The target was nucleoside 2-deoxyribosyltransferase from bacteria.

Target sequence: MNEDKKDCFVIMPIGDCDGYNSGHFTKVYEDIIKPAVFQAEFNPIRGDEVAKTNLIQLDILNKLLETPIAICDLSSRNPNVLFELGIRQAFDMPVVLIQEKGTPKIFDINPLRYIEYSREMGYRDVIEAQRKITTALKDTFSSKDEVGNVNSIVKLLALNSAASIPIVKGDSATMKANLILSQISDLSSKVDILFTKEKNSNFDCDNLLMLFNKEVHELDEMFTAAQFEHEVQLIGDDDYLLKLSKVRRNMFSLKNKFGITNTEYDNLMGKIRQEMANARNSN

Starting minibinder sequence: MTEEERRRERRRQYARFYARAKILAERATPEEKERLAIAFAVLFSQLGDPDARPALRALLELMQ

Predicted structure:
Amino acid sequence: MNEDKKDCFVIMPIGDCDGYNSGHFTKVYEDIIKPAVFQAEFNPIRGDEVAKTNLIQLDILNKLLETPIAICDLSSRNPNVLFELGIRQAFDMPVVLIQEKGTPKIFDINPLRYIEYSREMGYRDVIEAQRKITTALKDTFSSKDEVGNVNSIVKLLALNSAASIPIVKGDSATMKANLILSQISDLSSKVDILFTKEKNSNFDCDNLLMLFNKEVHELDEMFTAAQFEHEVQLIGDDDYLLKLSKVRRNMFSLKNKFGITNTEYDNLMGKIRQEMANARNSN
Amino acid sequence: MTEEERRRERRRQYARFYARAKILAERATPEEKERLAIAFAVLFSQLGDPDARPALRALLELMQ
């Protein structure tokens, strides 16, 4: 039986991704990843090869936590890939990172080690990528128990934090937890900064419509936050209606301030009204 | 697929992440929760999707 090989969990986009031709990542899986994993003497398992029930979410989590080696394609910044990689990295499980040449780094300052492949997937480039990936899989698996091998987002961030390793020496579990909660608070602030960093400094925004649309997008963010909190039951129907009412009032104020409207504004207002109606009719 | 449909699908995807993370948080040690919070904060910031921000905050709060 060919099931004697150890498993390699494959973290990658499964369906089509924005900015890519249909079937692109299927070709990456079939032509680069699977051959390299087989050459490294592992059995490739991708998430869509696990069944489609609610219990399957637990099975996917178990595969992430139990497989001895994984490979992750970061090319598309796919949210499923980033979520699964985060779990894998948090539990110090071995993973080989790959991406297309030219893919932006996860950190500007702290480069993770990546194996790059050509998006065009020329014959020689594919063969070279397979060989590099095969070698990396074998090396990573062989050294999985070595403490000093740094290719983890969590470890790299901890090493570069100004309040990191020397400050935590000798701390109790309670003091260590409090220090890390402070670092999480700092990360939440940095998350807000990171989401605002991609400014187009050459973009000229003198148009009144462009300013109006910017404020509509900000209100859409408020609406989306309220929807998410309600959907995951962080807030109840009464609190949801209060937040939606606030967004609706701000929408009226925005229209009065600018004296215009457009399709994006009208669509957002319609969505807000629908959600308010839905929340009033629940229970 | 329209832009609104894409945004709705992303929100459902993020809600599924929250549900999975809640399962992990219920069985994770404090150290594991801390590592999850760091990993999610760094990785989700790479998305460039404004709709990811509320999901990330919910994930971070879950790991307290």

All structures and outcomes here were computed, with each effect judged from a predicted interface and nothing measured in the lab.

## Variant 1: L43->P/Q64->S

Upon L43->P/Q64->S, the complex was predicted to form less readily. L43, in the binder's second helix, had packed against target L82, L85 and I153. Proline kept L82 and reached F107 but lost the others, while S64 at the binder's end picked up target A173. Proline lacks a backbone NH and disrupts helices, making it the likelier cause, though it was not tested alone.

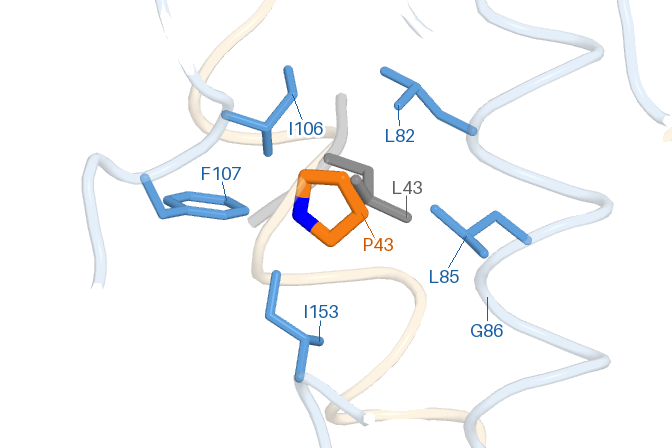
L43->P beside target L82, L85 and I153, with the old side chain gray, the new one orange and target residues blue. The close-ups each come from a single predicted structure, whose polar contacts are dashed; some don't hold up in repeat predictions, and the text doesn't count them.

## Variant 2: V42->E

V42->E greatly weakened predicted affinity. V42, also in helix 2, had rested on target F107 and I153, and with glutamate the binder could not be placed reliably. A carboxylate probably paid a heavy price for shedding water beside these nonpolar side chains.

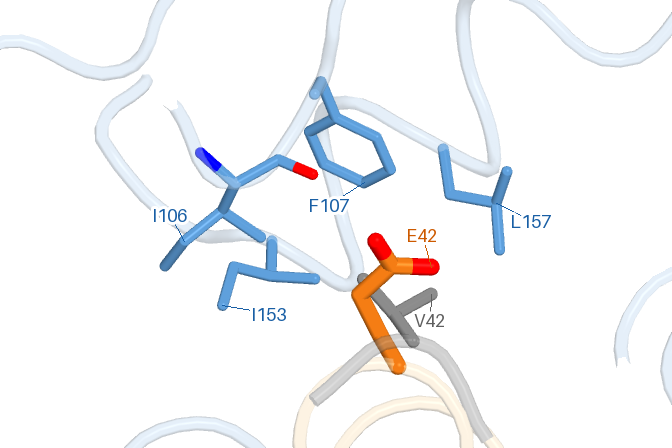
V42->E laid onto the earlier design's pose, near target I106, F107, I153 and L157.

## Variant 3: R11->K

The R11->K variant was expected to bind less tightly than the current lead. R11, in helix 1, had lain against target T224 and hydrogen-bonded to Q227, whereas lysine held no lasting contact. The binder shifted, and its R7 lost a salt bridge to target D220. Charge was conserved, so arginine's reach and broader hydrogen-bonding group may have mattered.

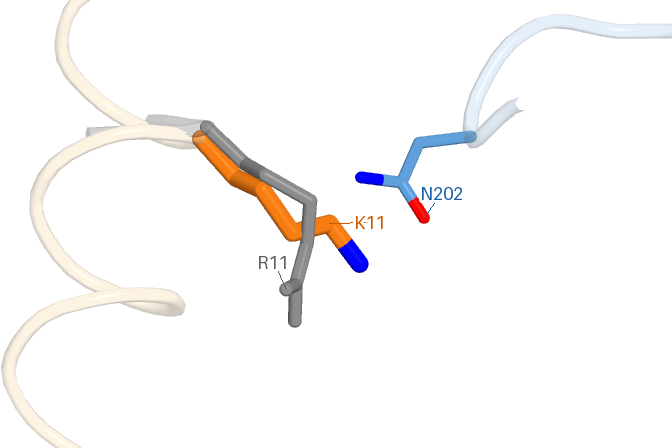
R11->K near target N202, with the old binder laid onto the new pose.

## Variant 4: A21->M/Q46->E

With A21->M/Q46->E, the modelled complex formed far less readily and had no dependable pose. A21 in helix 1 had only grazed target F83, while Q46 in helix 2 had packed against target I106 and hydrogen-bonded to its backbone. Methionine may have crowded the interface, or glutamate may have failed to replace glutamine's hydrogen-bond donor.

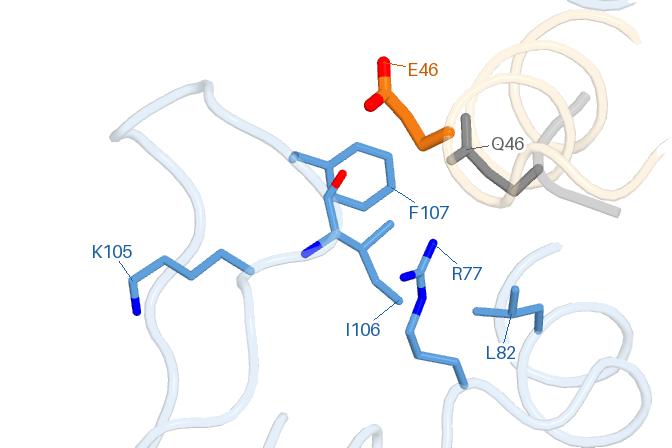
Q46->E among target R77, L82, K105, I106 and F107.

## Variant 5: L43->Q

L43->Q left predicted affinity about where it was, and the current lead stayed. Glutamine still packed against target L82, and it traded leucine's contacts with L85 and I153 for a hydrogen bond to target Q89. That bond may have offset the lost packing. Unlike proline, glutamine also sits comfortably in a helix.

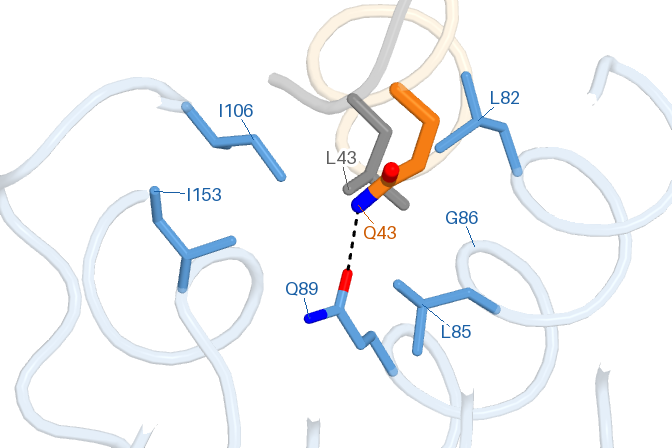
L43->Q with target L82, L85, Q89 and I153.

## Variant 6: Y14->F

The Y14->F variant was predicted to bind less tightly than the current lead. Y14 in helix 1 had packed against target P79, which phenylalanine merely brushed, and neighbouring binder Q13 lost its hold on P79 and N80. The missing hydroxyl had no identified hydrogen-bond partner on the target, so its role remained unclear.

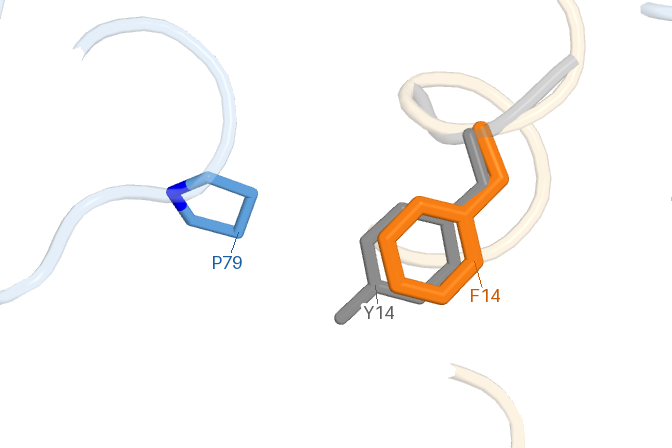
Y14->F beside target P79, with the old binder laid onto the new pose.

## Variant 7: Y14->I/E32->R

Upon Y14->I/E32->R, the complex was computed to form much less readily, and no reliable pose emerged. Isoleucine replaced the ring that had met target P79, and arginine reversed the charge of a helix 2 residue lying against target F91. Position 14 had already proved sensitive, but either substitution could have contributed.

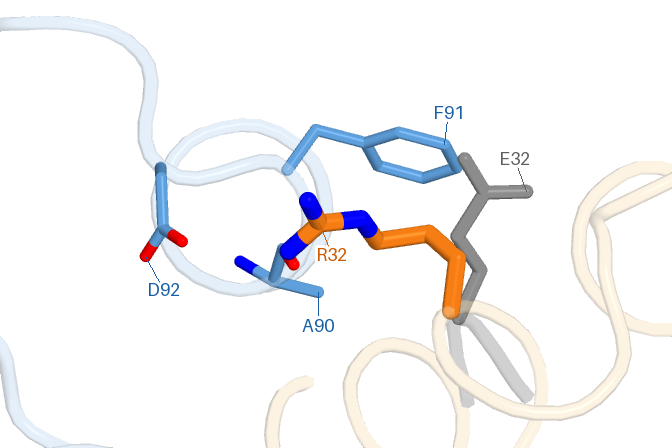
E32->R laid onto the earlier design's pose, near target A90, F91 and D92.

## Variant 8: F17->V/R53->D

F17->V/R53->D sharply lowered predicted affinity and left the binder's placement uncertain. F17 in helix 1 had covered target P79, N80 and F83, and valine may have been too short to do so. R53 in helix 3 had lightly touched target D192 and E221, acids that could repel an aspartate. The two effects could not be separated.

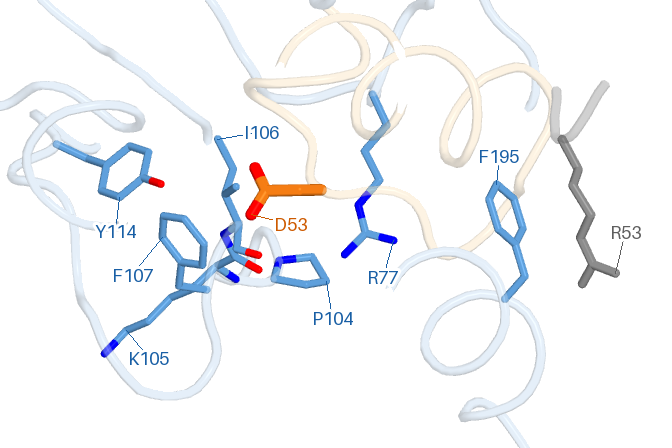
R53->D laid onto the earlier design's pose, with target residues including R77, K105, I106 and F195.

## Variant 9: E4->A/A37->R

The E4->A/A37->R variant was expected to bind more tightly and became the current lead, so both substitutions were carried forward. E4 in helix 1 had touched target K271, but neither A4 nor R37 in helix 2 made a persistent contact. The binder shifted: its R6 gained a salt bridge to target D18 and its R20 a hydrogen bond to Q57, while its R7 left D220. Any benefit seemed indirect and could not be assigned to one substitution.

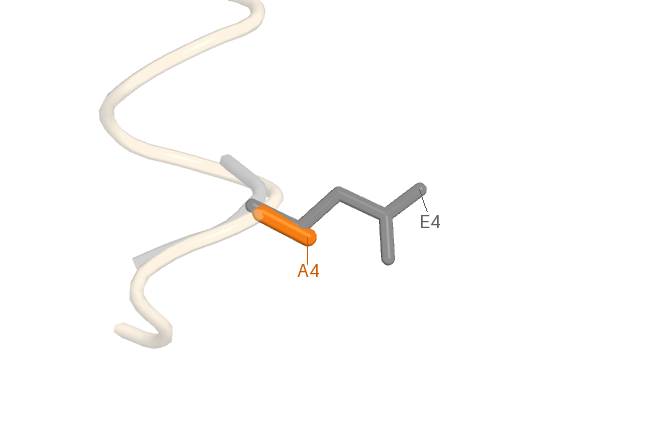
E4->A with the old binder laid onto the new pose and no target residue close enough to be drawn.

## Variant 10: A55->L

After A55->L, the predicted complex formed far less readily. A55 in helix 3 had been in faint contact with target F228, and leucine only skimmed F203 instead. The binder moved, bringing its R12 near the like-charged target K257 and breaking the salt bridge from its R6 to D18. The larger side chain may not have fitted the earlier arrangement.

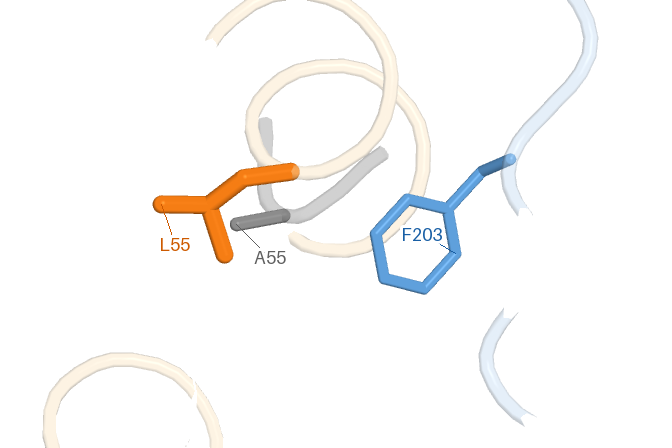
A55->L near target F203, with the old binder laid onto the new pose.

## Variant 11: R16->S/R20->V

R16->S/R20->V improved predicted affinity, and this variant became the current lead. In helix 1, R16 had just reached target N80, and serine made no stable contact. R20 had hydrogen-bonded to target Q57 and N80 and formed a salt bridge with E84. Valine gave those up, kept the packing against Q57 and F83, and added L61.

As the pose shifted, binder F17 settled onto target P79 and N80, and binder L24 reached F91. Shorter side chains may have let the helix seat better on this largely nonpolar surface, although neither substitution was isolated.

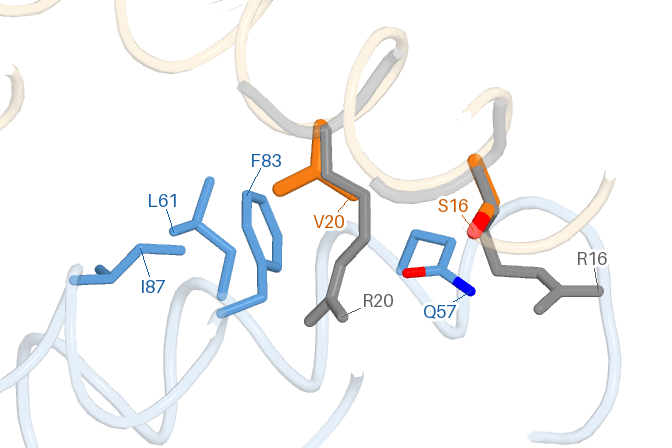
R16->S/R20->V with target Q57, L61, F83 and I87, the old binder laid onto the new pose.

## Variant 12: F44->S/S45->E

The F44->S/S45->E variant was predicted to bind far less tightly than the current lead. F44 in helix 2 had packed against target F83, a contact that serine lost. S45 had had no regular partner, and glutamate only grazed target L187. Removing an aromatic ring and placing a charge near a leucine were both plausible costs.

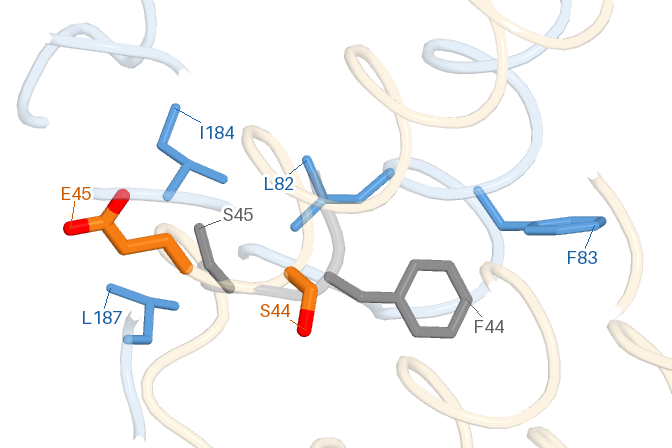
F44->S/S45->E near target L82, F83, I184 and L187.

## Variant 13: F17->Y/E61->M

Upon F17->Y/E61->M, the modelled complex formed less readily. Tyrosine kept phenylalanine's contacts with target N80 and F83 but lost P79. Binder position 61, in helix 3, had no sustained target contact before or after. This pointed tentatively to position 17, where the added hydroxyl may have displaced the ring.

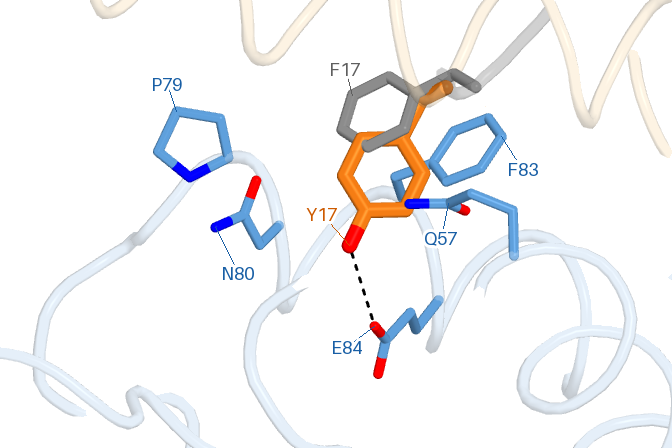
F17->Y with target Q57, P79, N80, F83 and E84.

## Variant 14: Q13->Y/E32->W

Q13->Y/E32->W weakened predicted affinity severely. Q13 in helix 1 had touched target P79 and N80, while tyrosine met only N80, adding a hydrogen bond there. Tryptophan lay against target F91 as glutamate had, but nearby binder L36 lost its own contact with F91. Either bulky ring may have disturbed the packing around it.

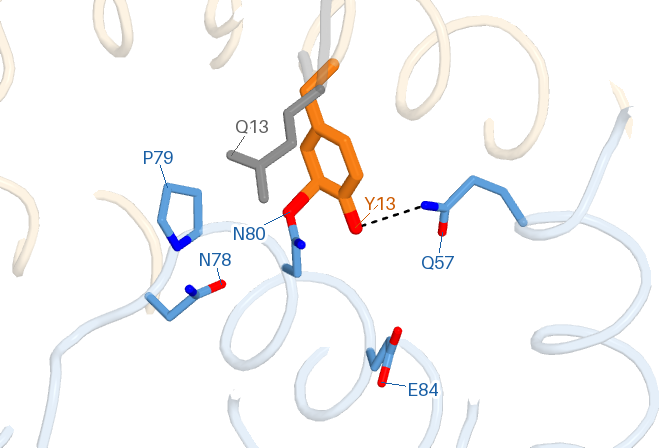
Q13->Y beside target Q57, N78, P79, N80 and E84.

## Variant 15: Y14->N

The Y14->N variant was expected to bind less tightly than the current lead. Asparagine lost tyrosine's packing against target P79 and made only glancing contact with N80 and V232. The binder shifted, and its F17 and L47 also left P79. Since phenylalanine had fallen short too, the whole tyrosine side chain seemed to help position this helix.

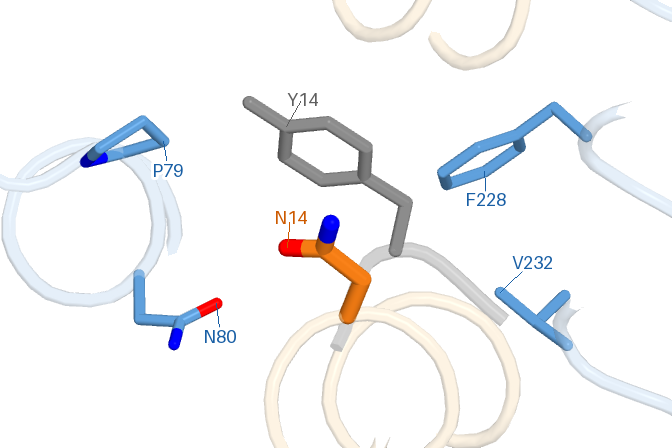
Y14->N with target P79, N80, F228 and V232.

## Variant 16: L24->I

With L24->I, the complex was predicted to form about as readily, and the substitution was not kept. In helix 1, isoleucine met the same target residues as leucine had: L61, I87 and F91. This patch apparently accepted either branching pattern in a nonpolar side chain of that size.

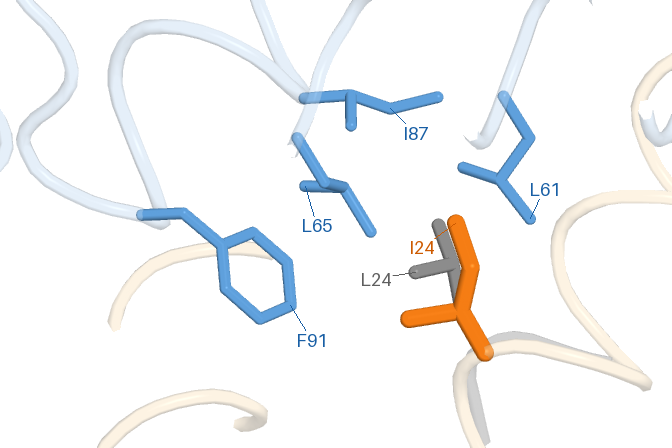
L24->I against target L61, L65, I87 and F91.

## Variant 17: F17->I

F17->I improved predicted affinity and gave a new current lead. Isoleucine retained phenylalanine's contacts with target P79, N80 and F83, so an aromatic ring was not required. The pose shifted, bringing binder R10 onto target P79, A21 onto F83 and E34 onto S188, while helix 3 left target E221, A225 and F228. Isoleucine may have been compact enough to allow this reseating yet long enough to cover the patch. The earlier valine was shorter still, but its result was confounded by R53->D.

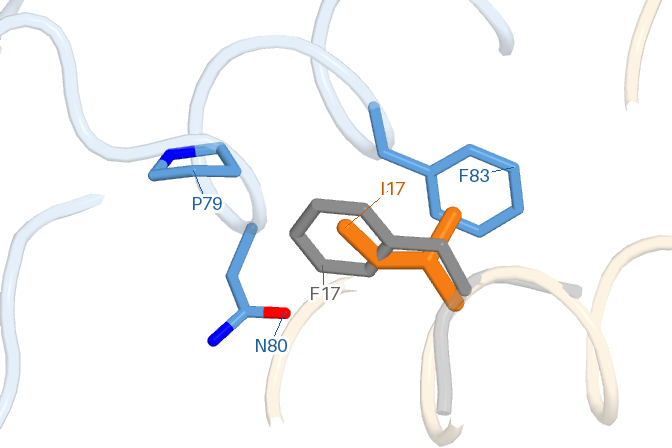
F17->I with target P79, N80 and F83, the old binder laid onto the new pose.

## The final design and the target's preferences

The best design overall carried E4->A/R16->S/F17->I/R20->V/A37->R. It was predicted to bind far better than the starting design, with a confidently modelled interface.

Final sequence: MTEAERRRERRRQYASIYAVAKILAERATPEEKERLRIAFAVLFSQLGDPDARPALRALLELMQ

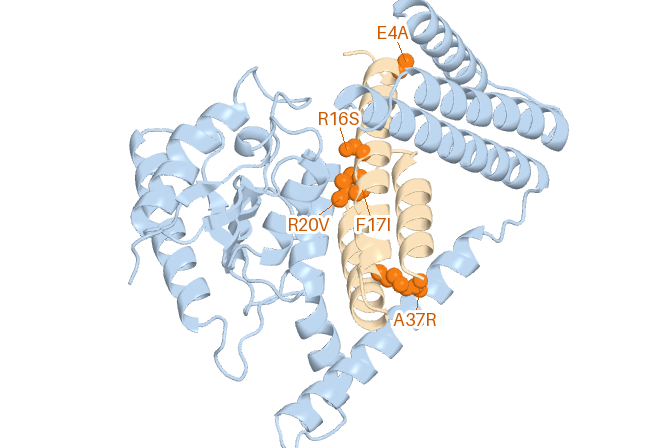
The final complex, with the target pale blue, the binder pale orange and side chains that differ from the start as orange spheres.

The predictions favored a mainly nonpolar core over the target surface running from P79 to F91. From helix 1, binder I17, V20, A21 and L24 covered target P79, F83, L61, I87 and F91, with Y14 also on P79. Binder L36, A39, F40, L43, F44 and L47 completed that core. Tyrosine did best at position 14 and isoleucine at 17, valine was compatible with 20, and leucine or isoleucine served at 24. Position 43 accepted leucine, or a glutamine that found a hydrogen-bond partner.

The final model also engaged target I184 to F195, through binder I38, A41, L56 and L60. Around these nonpolar patches, binder R6, R37 and R53 formed salt bridges with target D18, D192 and E198. Arginine suited those acidic partners, though no variant isolated the worth of these bridges.

The predictions argued against glutamate at binder position 42, leucine for the small A55 and, in the starting pose, lysine for R11. On the weaker evidence of paired substitutions, they also discouraged proline within helix 2, tyrosine at 17, the loss of F44's ring, acids at 45, 46 or 53, and larger residues at 13, 21 or 32. Overall, they favored well-fitted nonpolar side chains at the centre, with charges placed where the target offered an opposite one.